The starting design is a 69-residue helical minibinder that lies with its second and third helices against the target, a Vibrio protein of the murein L,D-transpeptidase catalytic domain family.

Target sequence: MEKGYKGKITIAIKALVFLLLVSSKSYAQQTSLPLSVVEGLKEHSKLKSDLKNDYIGVVDYSKLSTEPRFYLVDVANKTIQFQVLVSHAENTGYARATEFSNVINSKKSTYGRFRTGELYIGKNGLSLRIDGLDKGINDNVRRRLIVIHAAHYVSEDYVEANVILGRSEGCFAIPYSNHKTILEKLSDGRFFFVYVPQKFKLNK

Starting design: SPDERRAAELFAAIRQVARDPRQRPSGQKARQELRGLVREALRDPSKFPKVITALEQLLEVLRLREARA

The predicted pose of the binder on its target:
């Protein structure tokens, strides 16, 4: 009777420890995704029938420009395949992106939900066109010629030399390392999401 | 003025972090740009809040860089 009672307690403790370990591992994997990526996946799921569903791109403008804050996300596996630097516009801020605009020639970044279009070769090399899905917030990006492309001012070497990342006139510039793979996987009717903290949003 | 005093304090803190002998000299272009913006704010004080924010951001990055070194 004493052995049976102690044996049941030991089994229950081992089961509880196993359950806690399994739950902790599952919880940690769930919380390992940045909030911006979680929000990007959520917003993508609302629009899935209109978009390809293999990859999304996410920019996290709650992070410093010196931190990797551009994510290429595998939707099926909910994993980050690439995490790289990305610019913001010169009038959006220095090290932090805090001021946004849809206005043509503002030299300010925009945010929210986008659909990707075609790849092309322009003055900045391989470039990915995007269209804004949030009326009044980002729907001028095609008219503004805001695209995703690589640039030399977006690199760890640039940050080392200049302390802050290089800034654009509105485009989302990424490093040359892996840029062809990133842009190809994100092109042609895929989702691109630019996260900003609520306090910086244009419409309150 | 309080804004002039705050800007001076931020520049002093930036200079201290940037002169750490274990770190390479860096951020000279950013510091020169911000120094120019302070001069503009001395002529138009309405510009000080934005310039102070930029100085605070530069100091933040430099301190994080020091912590990683």
């Amino acid at each position: 009777m004493e052995k049976g009672y102690k044996g049941k307690i030991t089994i229950a403790i081992k089961a509880l420890v196993f359950l806690l370990l399994v739950s902790s591992k599952s919880y940690a994997q769930q919380t390992s995704l940045p909030l911006s990526v979680v929000e990007g996946l959520k917003e993508h799921s609302k629009l899935k029938s209109d978009l390809k569903n293999d990859y999304i791109g996410v920019v996290d403008y709650s992070k410093l420009s010196t931190e990797p804050r551009f994510y290429l996300v595998d939707v099926a596996n909910k994993t980050i395949q690439f995490q790289v630097l990305v610019s913001h516009a010169e009038n959006t801020g220095y090290a932090r992106a805090t001021e946004f605009s849809n206005v043509i020639n503002s030299k300010k970044s925009t945010y929210g939900r986008f659909r990707t279009g075609e790849l092309y070769i322009g003055k900045n090399g391989l470039s990915l066109r995007i269209d804004g899905l949030d009326k009044g917030i980002n729907d001028n990006v095609r008219r503004r010629l805001i695209v995703i492309h690589a640039a030399h001012y977006v690199s760890e070497d640039y940050v080392e030399a200049n302390v802050i990342l290089g800034r654009s006139e509105g485009c989302f510039a990424i490093p040359y390392s892996n840029h062809k793979t990133i842009l190809e996987k994100l092109s042609d009717g895929r989702f691109f999401f630019v996260y900003v903290p609520q306090k910086f949003k244009l419409n309150k | 003025s309080p804004d002039e005093r705050r800007a001076a304090e931020l520049f002093a803190a930036i200079r201290q972090v940037a002169r750490d002998p274990r770190q390479r000299p860096s951020g000279q272009k950013a510091r020169q740009e911000l120094r120019g913006l302070v001069r503009e704010a001395l002529r138009d004080p309405s510009k000080f809040p934005k310039v102070i924010t930029a100085l605070e951001q530069l100091l933040e990055v430099l301190r994080l860089r020091e912590a990683r070194a």

Every structure and every verdict on binding here comes from calculation, not from experiment.

The binder's E33, L34, L37 and A54 gather around the target's Y94, and Q57 hydrogen-bonds to the target backbone from Y94 to R96. Further along helix 3, L58, V61 and L62 meet the target's V163, with V61 also reaching the target's L64 and T66. Salt bridges complete the interface: the binder's R24 and R65 pair with the target's E160, E33 with the target's R167, K50 with the target's E99, and E60 with the target's R96.

All substitutions are in the binder, and each mutant is compared with the parent sequence, the best design up to that point.

We begin with A54→P, Q57→N and L64→T, all in helix 3, and predicted affinity decreases. The mutant cannot be placed reliably on the target. Proline may distort the helix where A54 rests on the target's Y94, and asparagine may be too short for the backbone hydrogen bonds of Q57. The binder's L64 only grazes the target. We keep the parent sequence.

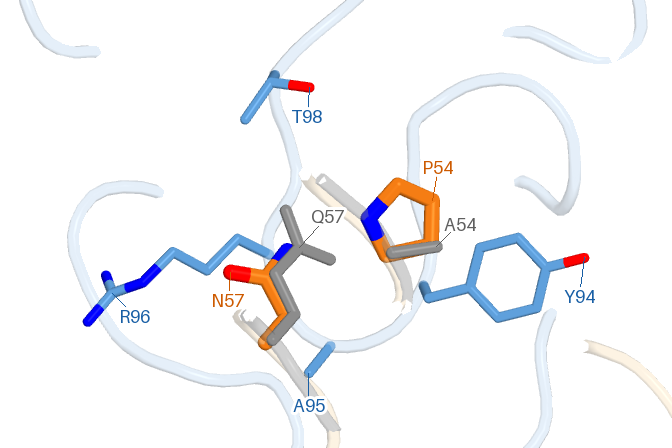
Q57→N and A54→P, overlaid on the parent's pose near the target's Y94, A95 and R96, with old side chains gray, new ones orange and target residues blue. In every panel, a dashed line is a polar contact in that particular model; the description keeps to bonds found in a majority of the models.

Next come D20→H, R43→A and Q57→E, a combination strongly favored by the calculation. Positions 20, in a loop, and 43, in helix 2, make no lasting target contact before or after. E57 lies against the target's Y94, A95 and R96 and keeps a hydrogen bond to the A95 backbone. Its negative charge plausibly suits the neighborhood of that arginine, though the substitution is not tested alone. The gain comes even as the binder's E33 lets go of the target's Y94 and R167. This mutant becomes the parent sequence.

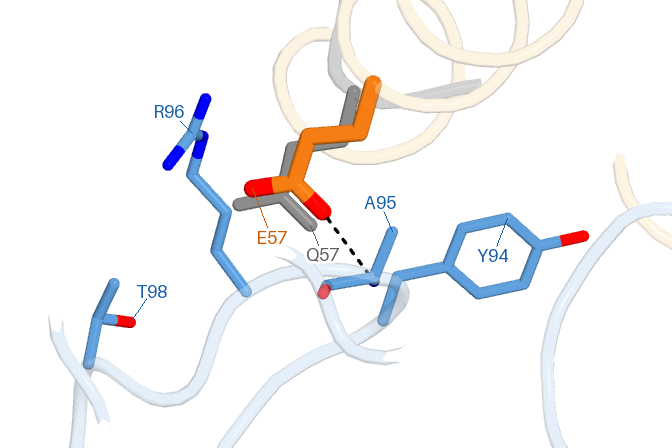
Q57→E beside the target's Y94, A95, R96 and T98.

E57→W with L64→Y is expected to reduce affinity greatly, and no dependable binding mode emerges. Tryptophan replaces a charged hydrogen-bond acceptor with a bulky ring system, probably a poor match for the target loop around A95. Tyrosine adds more bulk at the edge of the interface. Neither is kept.

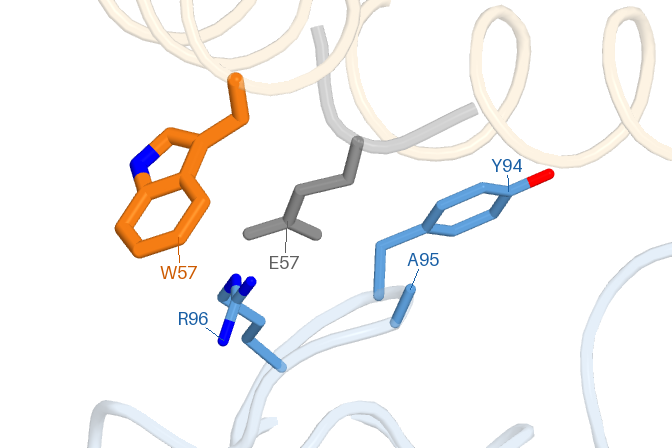
E57→W, overlaid on the parent's pose by the target's Y94, A95 and R96.

With K50→Q, E60→R and R65→I, predicted affinity decreases sharply. The model finds no convincing placement, but the parent shows what is at stake: these helix 3 residues form salt bridges with the target's E99, R96 and E160, respectively. Glutamine and isoleucine remove the charge, while arginine at 60 would face another arginine. The parent sequence stays.

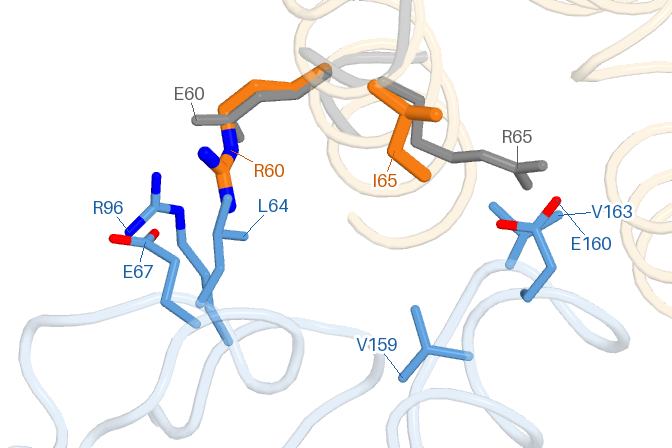
R65→I and E60→R, overlaid on the parent's pose near the target's L64, R96, E160 and V163.

The calculation strongly disfavors P25→R, K50→S and V61→I together. The binder settles in a different orientation, where S50 has no counterpart to the lysine's salt bridge with the target's E99. I61 touches the target's T66 but loses the target's L64 and V163. Position 25, in helix 2, stays clear of the target. A missing charge pair and a larger side chain could both contribute, and the mutant is set aside.

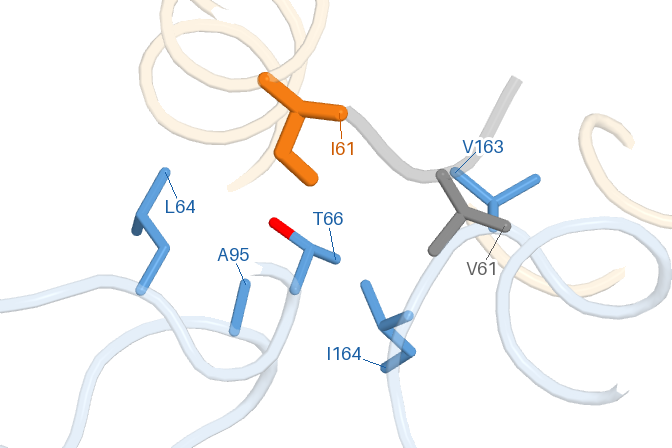
V61→I among the target's L64, T66 and V163, with the parent binder overlaid on the new pose.

In helix 2, S26→A and Q28→N are expected to enhance affinity. Serine only brushes the target's V163, whereas alanine nestles against the target's A161, a natural partner for a small nonpolar group. Position 28 has no persistent contact in either form. The binder's R65 also gains a hydrogen bond to the backbone of the target's V159, suggesting a subtly better fit along this target helix. Both substitutions enter the parent sequence.

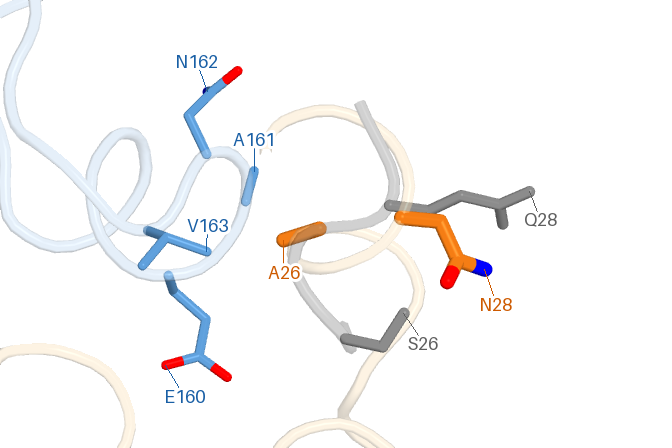
S26→A and Q28→N near the target's A161, N162 and V163, with the parent binder overlaid on the new pose.

Pairing Q23→L with E60→N brings a large decrease in predicted affinity and leaves the binding mode unresolved. Q23, in helix 2, has no regular partner on the target, but E60 rests on the target's L64 and pairs with the target's R96. Shorter, neutral asparagine cannot form that salt bridge, making it the likelier culprit. We keep the parent.

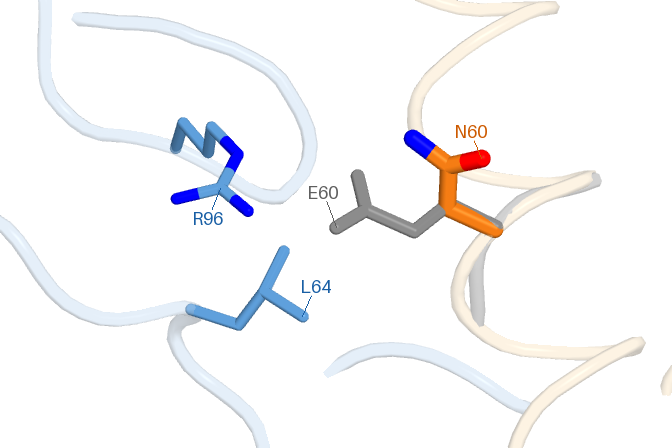
E60→N, overlaid on the parent's pose beside the target's L64 and R96.

The mutant carrying K29→E and L34→Q is heavily disfavored by the calculation, which yields no trustworthy complex. In the parent, these helix 2 residues hold different parts of the site: K29 hydrogen-bonds to the target's N162, and L34 leans on the target's Y94. Glutamate cannot donate a hydrogen bond as lysine does, and glutamine offers the ring a more polar surface. Neither is retained.

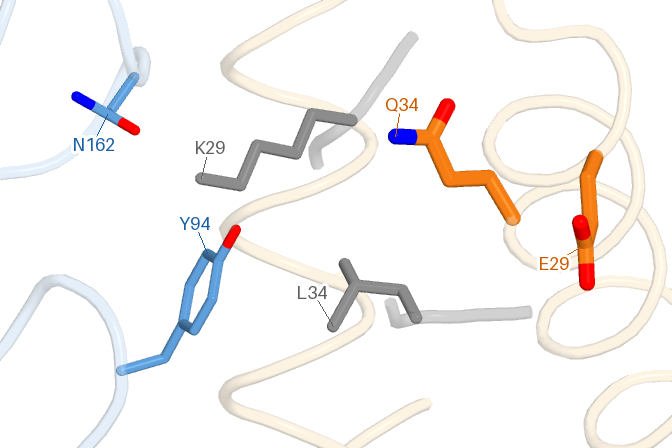
K29→E and L34→Q, overlaid on the parent's pose by the target's Y94 and N162.

For A26→L, L34→F and E57→R, predicted affinity decreases steeply, and the binder's position is uncertain. The first two enlarge side chains already touching the target's A161 and Y94. The third puts a positive charge beside the target's R96, where glutamate hydrogen-bonds to the backbone. Crowding and repulsion are both plausible, and the parent sequence stands.

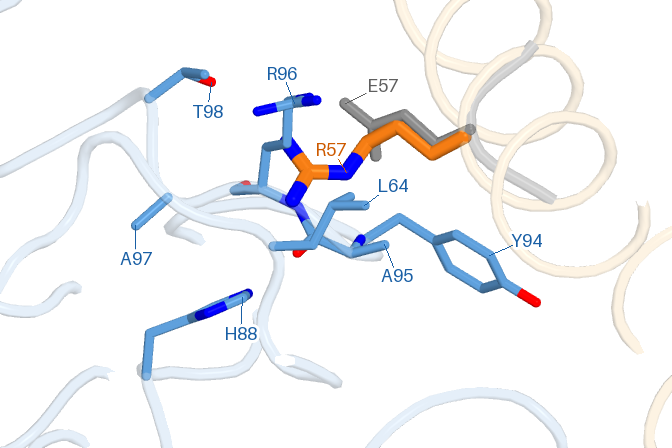
E57→R, overlaid on the parent's pose near the target's Y94, A95 and R96.

A26→L combined with L58→I is expected to reduce affinity substantially. L26 contacts the target's V163 instead of A161, and I58 merely skims the target's V163 and I164, where leucine sits firmly on V163. Helix 2 gains contacts, from R24, G27 and A30 to the target's E160, A161 and N162. However, K29 loses its hydrogen bond to the target's N162, and L34 leaves the target's Y94. The new contacts apparently do not repay those losses, and the mutant is dropped.

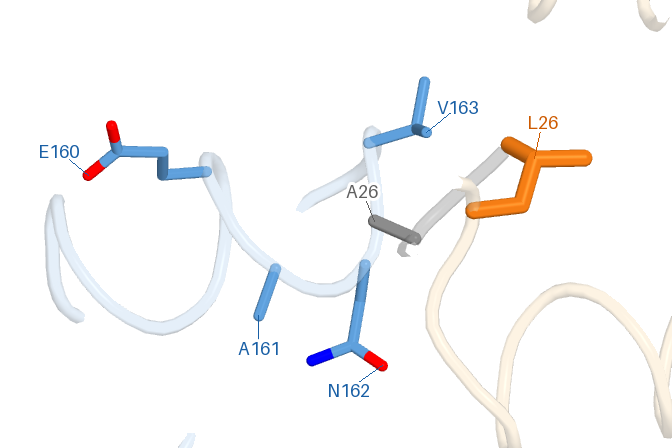
A26→L beside the target's E160, A161, N162 and V163.

Now take A26→V with V61→S, which the calculation disfavors by a wide margin. No reliable complex is found. Valine brings a branched side chain where alanine fits against the target's A161, while serine would give up nonpolar contact with the target's L64 and V163. Either could be costly, and the parent is unchanged.

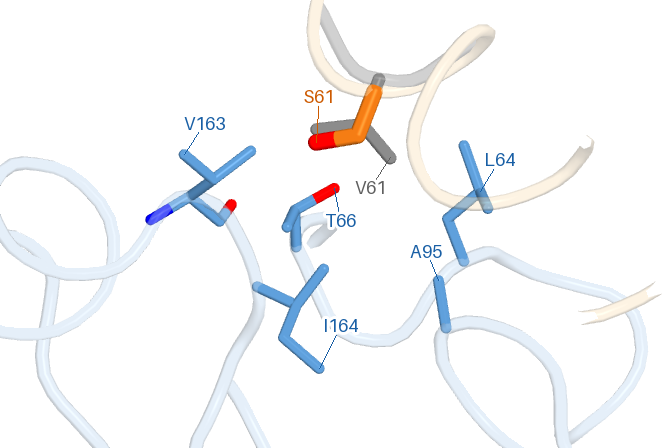
V61→S, overlaid on the parent's pose among the target's L64, T66 and V163.

With G27→A and L37→E, both in helix 2, predicted affinity increases. The contacts do not explain this: position 27 grazes the target's V163 either way, and position 37, which by now has drifted from the target's Y94, has no stable contact before or after. Alanine may steady the helix, and glutamate may suit an exposed position better than leucine. Both are carried into the parent sequence.

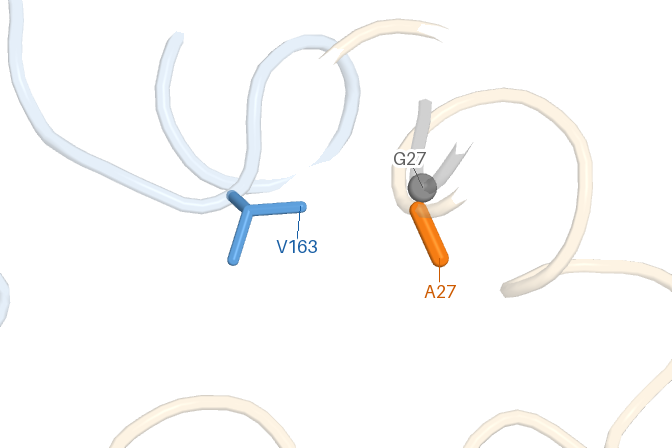
G27→A next to the target's V163.

The conservative pair E57→D and V61→I is disfavored by the calculation. Aspartate forms a salt bridge with the target's R96 and touches the target's L64, but gives up glutamate's backbone hydrogen bonds and its contact with the target's Y94 and A95. I61 adds the target's T66 to valine's partners. Elsewhere, E33 hydrogen-bonds to the target's Y94 and K50 to the target's N91 backbone, while E60 slips off the target's L64. Charge alone may not be enough at 57, although isoleucine could share the blame. We stay with the parent.

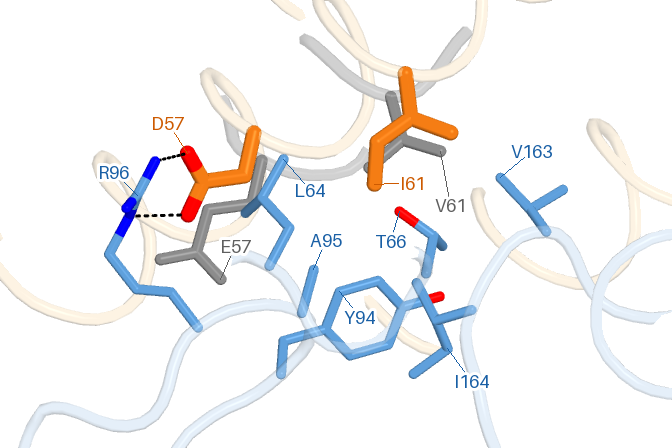
V61→I and E57→D near the target's L64, T66, Y94, A95, R96 and V163.

E60→K together with V61→F is expected to reduce affinity severely, and the model cannot settle on a complex. Lysine reverses the charge facing the target's R96, and phenylalanine may be too large for valine's place between the target's L64 and V163. Both are discarded.

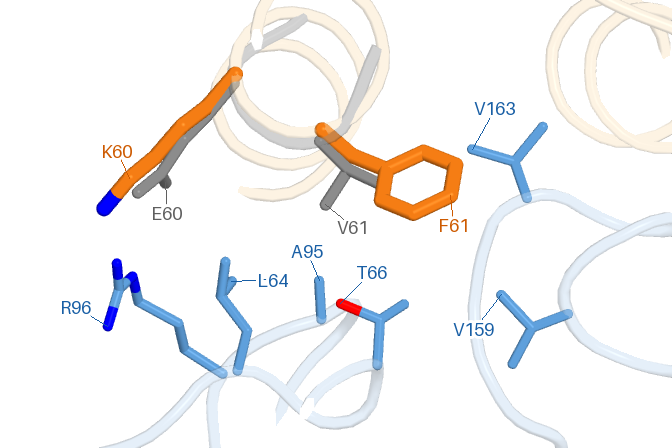
V61→F and E60→K, overlaid on the parent's pose near the target's L64, R96 and V163.

Under L34→V and V61→I, predicted affinity decreases greatly. V34 still meets the target's Y94, and I61 again adds the target's T66, while the binder's R65 loses its contact with the target's V163. These modest shifts do not fully explain so large a drop. Every mutant with I61 fares worse, which hints that the extra bulk is unwelcome, though it is never tested alone. The parent sequence is retained.

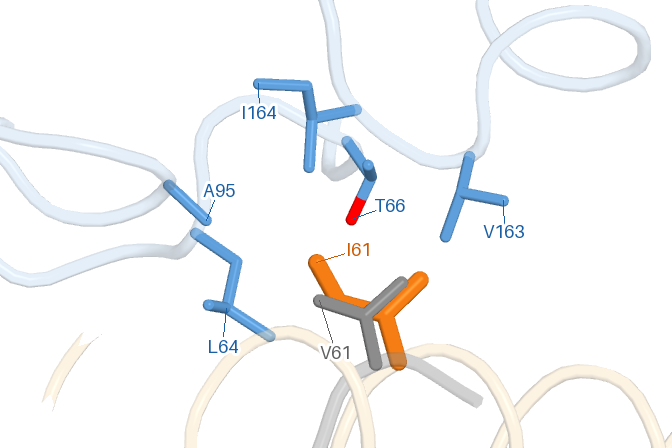
V61→I among the target's L64, T66, V163 and I164.

The best design overall carries D20→H, S26→A, G27→A, Q28→N, L37→E, R43→A and Q57→E. The calculation strongly favors it over the start and models its interface with confidence.

Final design: SPDERRAAELFAAIRQVARHPRQRPAANKARQELRGEVREALADPSKFPKVITALEELLEVLRLREARA

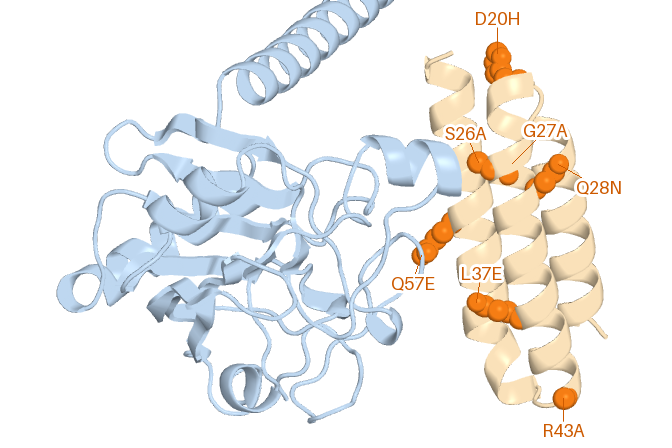
The final complex, with the target pale blue, the binder pale orange and the side chains that differ from the start as orange spheres.

What does this target want? Since substitutions always come in groups, the lessons for single positions are inferences. The predictions favor closely fitting nonpolar side chains: the binder's L34, A54 and L58 on the target's Y94, L58, V61 and L62 on the target's V163, and a small A26 against the target's A161. At binder position 57 they favor glutamate, which reaches the backbone of the target's A95 and R96.

Around this core, they favor an acid at 60 for the target's R96, and bases at 50 and 65 for the target's E99 and E160, even though K50 also lies near the target's positively charged K108. At 29 they favor a hydrogen-bond donor such as lysine for the target's N162.

The calculations advise against removing or reversing those charges, enlarging positions 26 or 61, putting polar residues at 34 or 61, shortening position 57 or making it bulky or basic, and placing proline in helix 3. Even swaps among leucine, isoleucine and valine at 34, 58 and 61 appear only in disfavored mutants, so the predictions seem to favor a precise shape as much as the right chemistry.